Client: How can an antibody grip a largely helical site that mixes charged side chains with hydrophobic ones, when burying a charge costs it its water? The target is a bacterial CGGC domain-containing protein.

Target: MARIVIIACKKVRDVTCISCMKCFKGIRERAGEFSRYQNEPLELVALGDCGDCPGLVMPKLALIKDLAKVLDSDFDVVHLGTCVVKATKTAQCPIDLEATARRIKEILGKEVVIGTHPW

Starting Fv: VH: QVQLVQSGAEVKKPGASVKVSCKGSGYIFTAYEIHWVRQAPGQRLEWIGEIQPGIGNIRYNQKFKGRVTLTVDISASTAYMELSSLRSEDTAVYYCARADFYPINFDIWGQGTLVTVSS VL: DVVMTQSPLSLPVTPGEPASISCRSSQSLDDDYGPMFLNWYLQKPGQSPQLLIYGISSRDSGVPDRFSGSGSGTDFTLKISRVEAEDVGVYYCMQVYEDPLTFGQGTKVEIK

The two are predicted to dock like this:
Amino acid sequence: MARIVIIACKKVRDVTCISCMKCFKGIRERAGEFSRYQNEPLELVALGDCGDCPGLVMPKLALIKDLAKVLDSDFDVVHLGTCVVKATKTAQCPIDLEATARRIKEILGKEVVIGTHPW
Amino acid sequence: QVQLVQSGAEVKKPGASVKVSCKGSGYIFTAYEIHWVRQAPGQRLEWIGEIQPGIGNIRYNQKFKGRVTLTVDISASTAYMELSSLRSEDTAVYYCARADFYPINFDIWGQGTLVTVSS
Amino acid sequence: DVVMTQSPLSLPVTPGEPASISCRSSQSLDDDYGPMFLNWYLQKPGQSPQLLIYGISSRDSGVPDRFSGSGSGTDFTLKISRVEAEDVGVYYCMQVYEDPLTFGQGTKVEIK
């Protein structure tokens, strides 16, 4: 059982990929970065967003981790969404993907995958 | 049905400006990007820039920086491209195209607007 | 700028036969976050371009399955398994990896 959390770009989530429907398609099809889970059950524990610029990824993930514990759940992997990757390239998102991934692993003890769906 | 409908052909003198409109219908205008592409006679397609009405990002091909301005009127579901200081080399068919935020796909194109620059 | 180079530039075909178009980029279109950076378009005579393939290999809605895309790195291919008369026009590849977005020169496909 793989247990994951996804962090999306708030602007993209609110404007274009409403309610992260592309991520649900990616999970269903095991496409893109979800292909790493091809041969196992997958639980989406939480689906959140960066909280808008300049981003609240770390405090949101800390709260997600605390609440998961309260709800008798846990997760192993954080996906930083493809929409966040695109926003850093074309929409002036200030998030440093590599530094954020490093901080998540070091501070929260979770593995990080940069990317979700391939579309 | 999803459409992009552009304004009619224009004849301009060198040094003038042109403003081409692109009206979207049949979809949520703010959920998609509008890109501008031109094709001079016998030449390859050339990207000019993009604007996302909902997110608000604008990007220009550096070749046109300072001469092109992209704007939108959300209430009219219309995008505009203004090109100033026209030269004979700017004679081309100008297209608008819709794209998803990710991937950039150009899945719907306007019919094209011929701009002729001659003395 | 990323330069996209197509070959051949002219492709006369016989209906019912396969066709293959190559597109080569001046730099790799891969990064650490995965590839979705190469599209194919058809511009039929007197028409606007129309999307065929996005993300290297994904067909747009309504595009017949005789069209397929493949490739990685710097080398990409569009294949038409059996050319039909309605397939004539100019085919363009486009990279969406890096600004400015750039197109290939086009490949004119025509029935001989």

Consultant: Each mutant is compared with the incumbent, the best design so far. Every structure and binding verdict here comes from computation rather than experiment. HC and LC mark the binder's heavy and light chains, each numbered sequentially.

Client: Explain what HC p.Thr30Lys with HC p.Tyr102Glu does to binding.

Consultant: The pair is predicted to impair it. These positions lie in CDR-H1 and CDR-H3, but neither the start nor the mutant docks convincingly, so no contacts explain the loss.

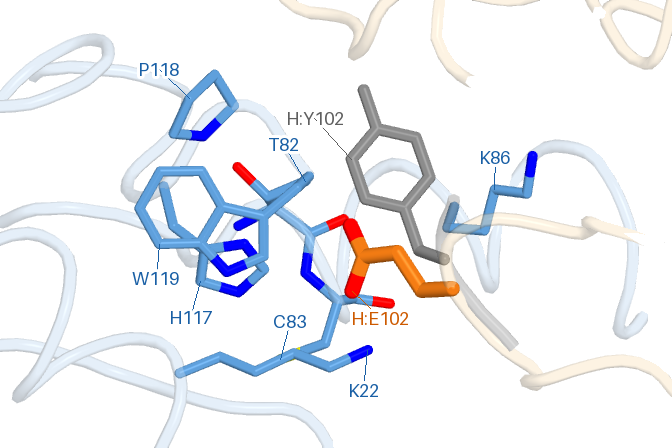
HC p.Tyr102Glu near target Lys22, Lys86 and Trp119, with the old side chain gray, the new one orange and target residues blue. Each close-up shows one of several predicted models, with close polar atoms joined by dashes; the text follows the consensus of the predictions, so the two can differ.

Client: Do HC p.Asn57Ser and LC p.Asp31Ile make it bind better?

Consultant: No, it is predicted to bind worse. CDR-H2 loses an amide and CDR-L1 a negative charge, but without a reliable pose I cannot blame either.

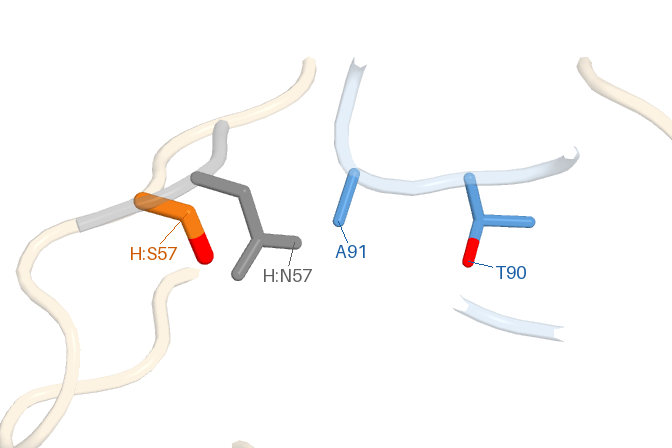
HC p.Asn57Ser near target Thr90 and Ala91.

Client: Say we introduce HC p.Ile55Tyr and LC p.Tyr33Phe. Gain, loss, or no real change?

Consultant: A predicted loss. CDR-H2 gains an aromatic ring and CDR-L1 loses a hydroxyl, with docking still too uncertain to interpret.

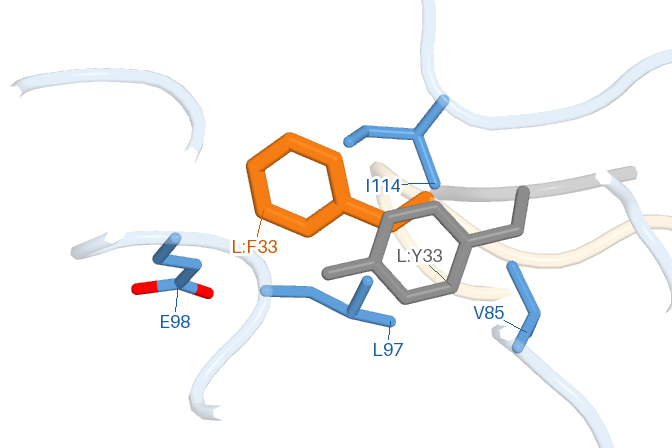
LC p.Tyr33Phe near target Val85, Glu98 and Ile114.

Client: What do HC p.Phe101Gln and LC p.Asp32Tyr do to the strength of the complex?

Consultant: They weaken it in the prediction. A ring leaves CDR-H3 and another replaces an acid in CDR-L1, again without a trustworthy pose.

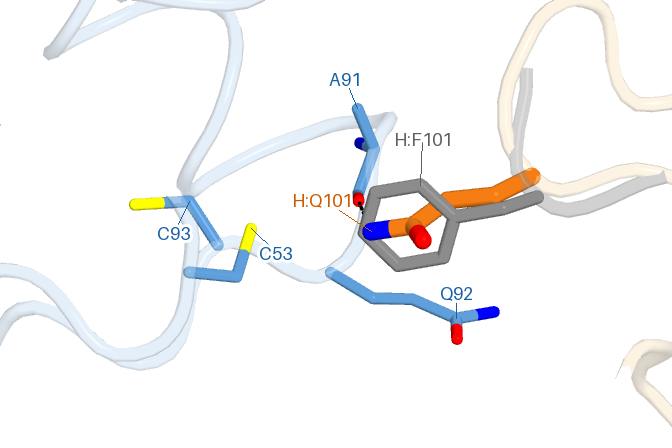
HC p.Phe101Gln near target Cys53, Ala91 and Gln92, with the old binder laid onto the new pose.

Client: Up, down, or flat: how does HC p.Phe101Gln alone affect binding?

Consultant: Down, as computed. That suggests phenylalanine suits this position better than a polar amide, though no dependable contacts show why. The start remains the incumbent.

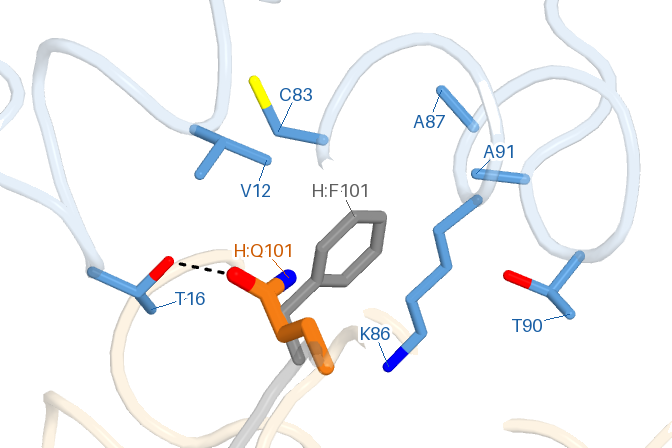
HC p.Phe101Gln near target Val12, Thr16 and Lys86.

Client: Explain what LC p.Asp32Lys with LC p.Gly34Asp does.

Consultant: It greatly enhances predicted binding, and this mutant becomes the incumbent. A credible pose appears, with salt bridges from LC Lys32 to target Glu98 and from LC Asp34 to target Lys89. CDR-L1 now seems to complement the local charges, though neither mutation can take the credit alone.

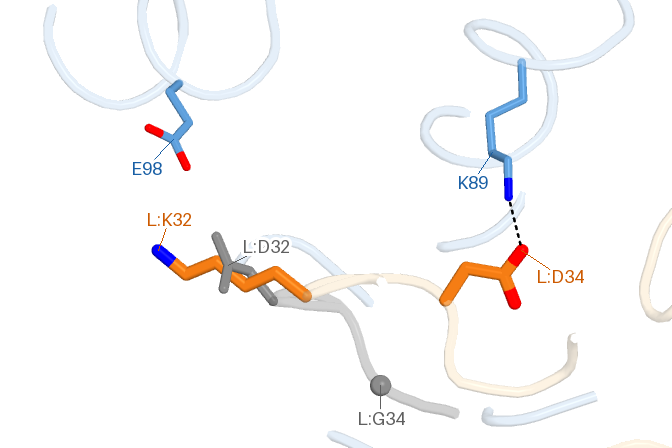
LC p.Asp32Lys and LC p.Gly34Asp near target Lys89 and Glu98.

Client: Does LC p.Phe37Asn improve binding?

Consultant: No, predicted binding stays about the same, and the incumbent stands. Neither side chain at this CDR-L1 position touches the target consistently, which probably explains the indifference.

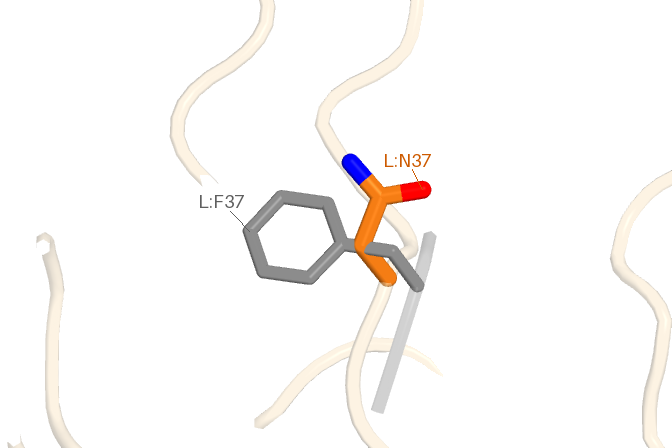
LC p.Phe37Asn, with no target residue close enough to draw.

Client: Suppose we combine HC p.Tyr102Glu and HC p.Pro103Leu. Gain, loss, or no real change?

Consultant: No real change is predicted, so neither is kept. HC Tyr102 rests against target Thr82, Lys86, Pro118 and Trp119. Glutamate gives up much of that packing but adds a salt bridge to target Lys22 and hydrogen bonds to target His117 and the Cys83 backbone. HC residue 103 meets target Trp119 either way. Gains and losses may cancel.

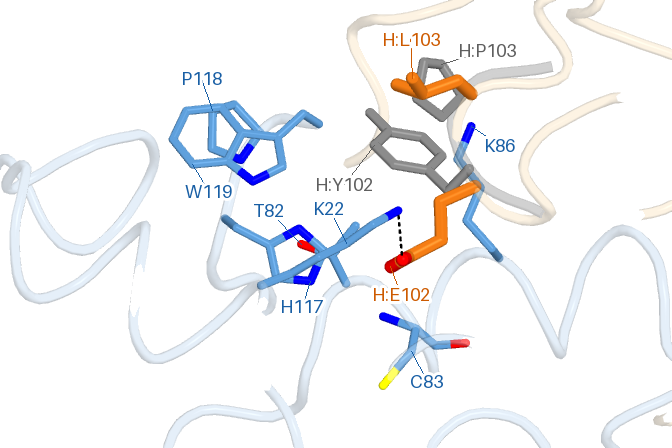
HC p.Tyr102Glu and HC p.Pro103Leu near target Lys22, His117 and Trp119.

Client: What does HC p.Pro103Leu alone do to the complex?

Consultant: It strengthens the modelled complex and joins the incumbent. Leucine lies against target Trp119 as proline does, but neighbouring HC Tyr102 now reaches target Thr16 and Cys17, while the loop loses backbone hydrogen bonds to target Lys22 and Lys86. Removing proline's constraint may let CDR-H3 settle better. It also suggests that glutamate offsets this benefit in the preceding mutant.

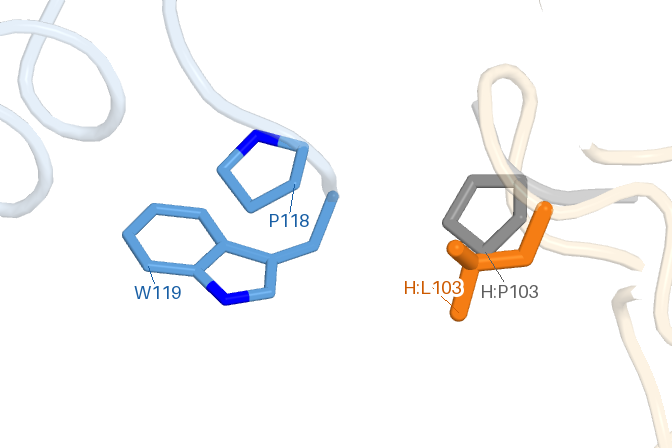
HC p.Pro103Leu near target Pro118 and Trp119.

Client: Up, down, or flat for HC p.Ile104Glu with LC p.Leu101Tyr?

Consultant: Up, by prediction, and both are carried forward. HC Ile104 only grazes target Lys86, and glutamate grazes both that lysine and target Thr90. In CDR-L3, tyrosine brushes target Thr90, where leucine has no lasting contact. An acid near a lysine might help, but such faint contacts do not explain the gain or assign it.

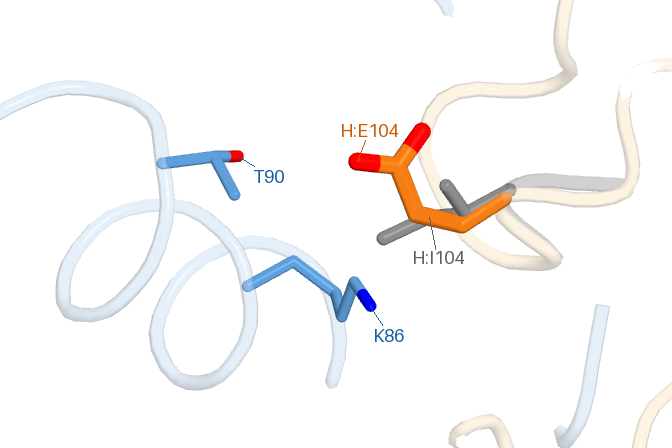
HC p.Ile104Glu near target Lys86 and Thr90.

Client: Explain what HC p.Ile55Phe does to binding.

Consultant: It leaves predicted binding essentially unchanged and is not kept. Isoleucine already covers target Lys11, Val12 and Val15. Phenylalanine also reaches target Ala91, but this largely hydrophobic patch seems satisfied without the extra bulk.

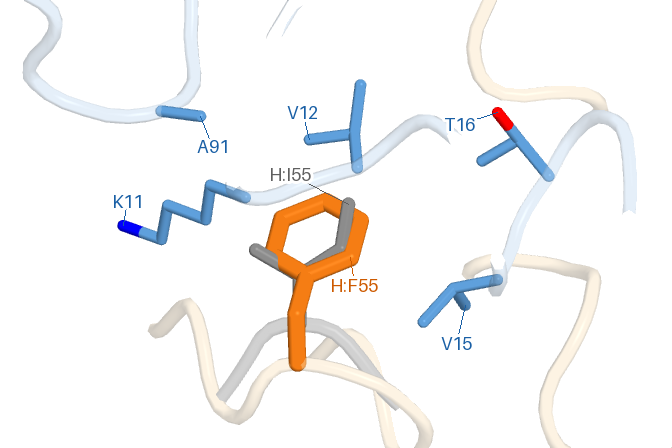
HC p.Ile55Phe near target Lys11, Val12, Val15 and Ala91.

Client: Do HC p.Gly54Ala and HC p.Tyr102Arg make it bind better?

Consultant: No, it is expected to bind far worse. Alanine in CDR-H2 sits more fully against target Val15 than glycine does. Arginine loses tyrosine's hydrogen bond to target Thr16 and much of its packing, and brings positive charge close to target Lys86. Repulsion and lost packing are plausible causes, although alanine may contribute.

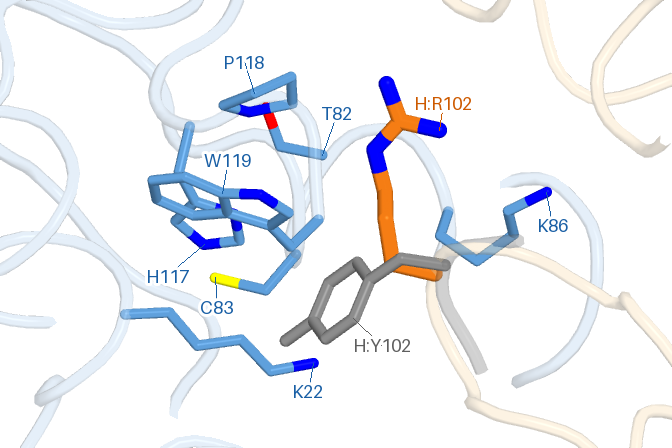
HC p.Tyr102Arg near target Lys22, Lys86 and Trp119.

Client: Say we introduce HC p.Ile55Asp and HC p.Phe101Tyr. Gain, loss, or no real change?

Consultant: A large predicted loss. Aspartate abandons isoleucine's contacts with target Lys11, Val12 and Val15. HC Tyr101 retains much of phenylalanine's packing and hydrogen bonds to the target backbone at Cys83 and Ala87, but HC Tyr102 loses target Thr16. A charge probably suits the valine patch poorly, though either mutation could be costly.

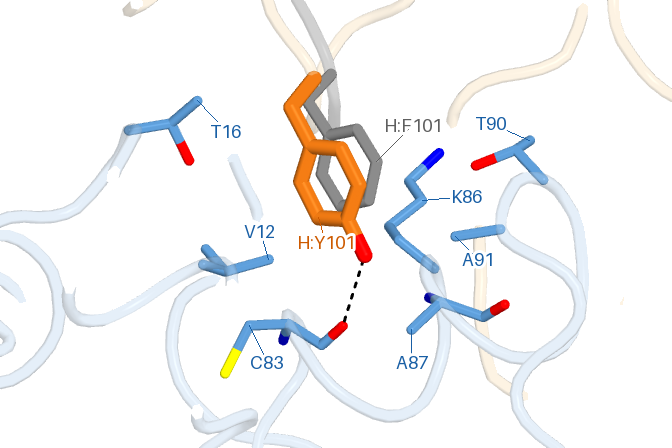
HC p.Phe101Tyr near target Thr16, Cys83 and Ala87.

Client: What does HC p.Ile55Leu do to the strength of the complex?

Consultant: Nothing notable in the prediction, so isoleucine stays. Leucine covers the same target residues, Lys11, Val12 and Val15, suggesting that hydrophobic character matters more here than exact shape.

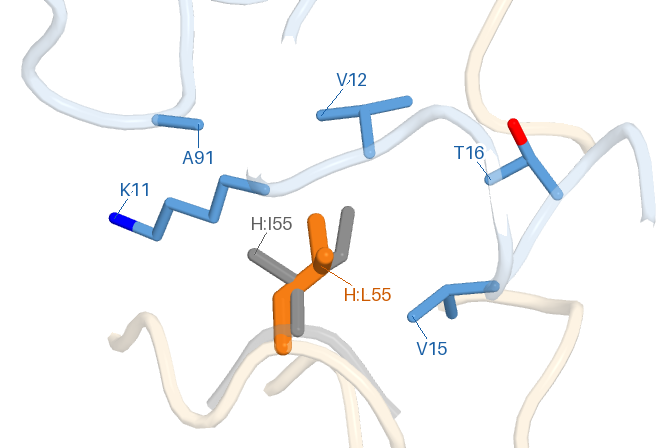
HC p.Ile55Leu near target Lys11, Val12 and Val15.

Client: Up, down, or flat for HC p.Ile55Leu with HC p.Tyr102Glu?

Consultant: Down, as modelled. Leucine preserves its contacts and is neutral alone, which points to glutamate. It forms a salt bridge with target Lys22 but gives up tyrosine's contacts with target Thr16, Cys17, Cys83 and Trp119. The charge pair apparently cannot replace the ring's broad fit.

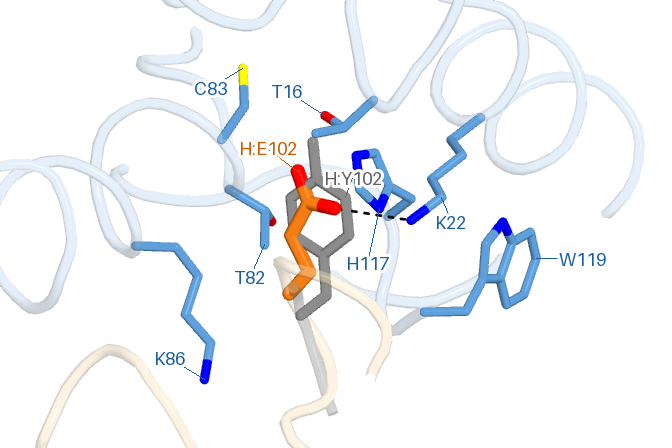
HC p.Tyr102Glu near target Thr16, Lys22 and Trp119.

Client: Explain what HC p.Arg59Tyr with LC p.Asp34Lys does.

Consultant: It severely impairs predicted binding, and the pose becomes unreliable. In the incumbent, HC Arg59 of CDR-H2 leans on target Thr90, while LC Asp34 forms salt bridges with target Lys86 and Lys89. A lysine there would probably repel both, though its effect is not separated from the HC mutation.

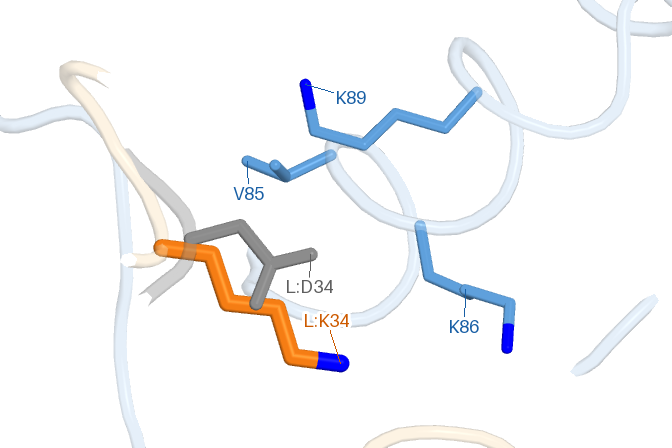
LC p.Asp34Lys near target Val85, Lys86 and Lys89.

Client: Which design ranks best overall?

Consultant: The incumbent carrying HC p.Pro103Leu, HC p.Ile104Glu, LC p.Asp32Lys, LC p.Gly34Asp and LC p.Leu101Tyr. It is predicted to bind far better than the start, with a confidently modelled interface.

Its sequence: VH: QVQLVQSGAEVKKPGASVKVSCKGSGYIFTAYEIHWVRQAPGQRLEWIGEIQPGIGNIRYNQKFKGRVTLTVDISASTAYMELSSLRSEDTAVYYCARADFYLENFDIWGQGTLVTVSS VL: DVVMTQSPLSLPVTPGEPASISCRSSQSLDDKYDPMFLNWYLQKPGQSPQLLIYGISSRDSGVPDRFSGSGSGTDFTLKISRVEAEDVGVYYCMQVYEDPYTFGQGTKVEIK

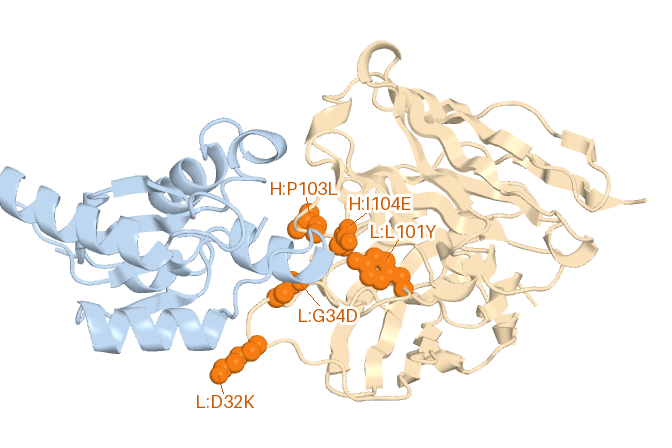
The whole final complex, with the target pale blue, the binder pale orange and side chains that differ from the start as orange spheres.

Client: What does this target want from a binder?

Consultant: The predictions favor matched charges on CDR-L1: LC Asp31 and Asp34 facing target Lys89, the latter acid also reaching target Lys86, and LC Lys32 facing target Glu98. LC Tyr33 hydrogen bonds to that glutamate and covers target Val85 and Ile114.

In CDR-H3 they favor aromatic packing, with HC Phe101 against target Val12 and Ala91, and HC Tyr102 spanning target Thr16, Cys83 and Trp119. Alongside, HC Leu103 fares better than proline, and HC Asp100 pairs with target Lys22. In CDR-H2, HC Asn57 and Arg59 meet target Thr90, and HC position 55 accepts isoleucine, leucine or phenylalanine against the target's valines.

They disfavor glutamine at HC 101 and, on evidence from paired mutations, an acid at HC 55, either charge in place of the HC Tyr102 ring, and a positive charge at LC 34.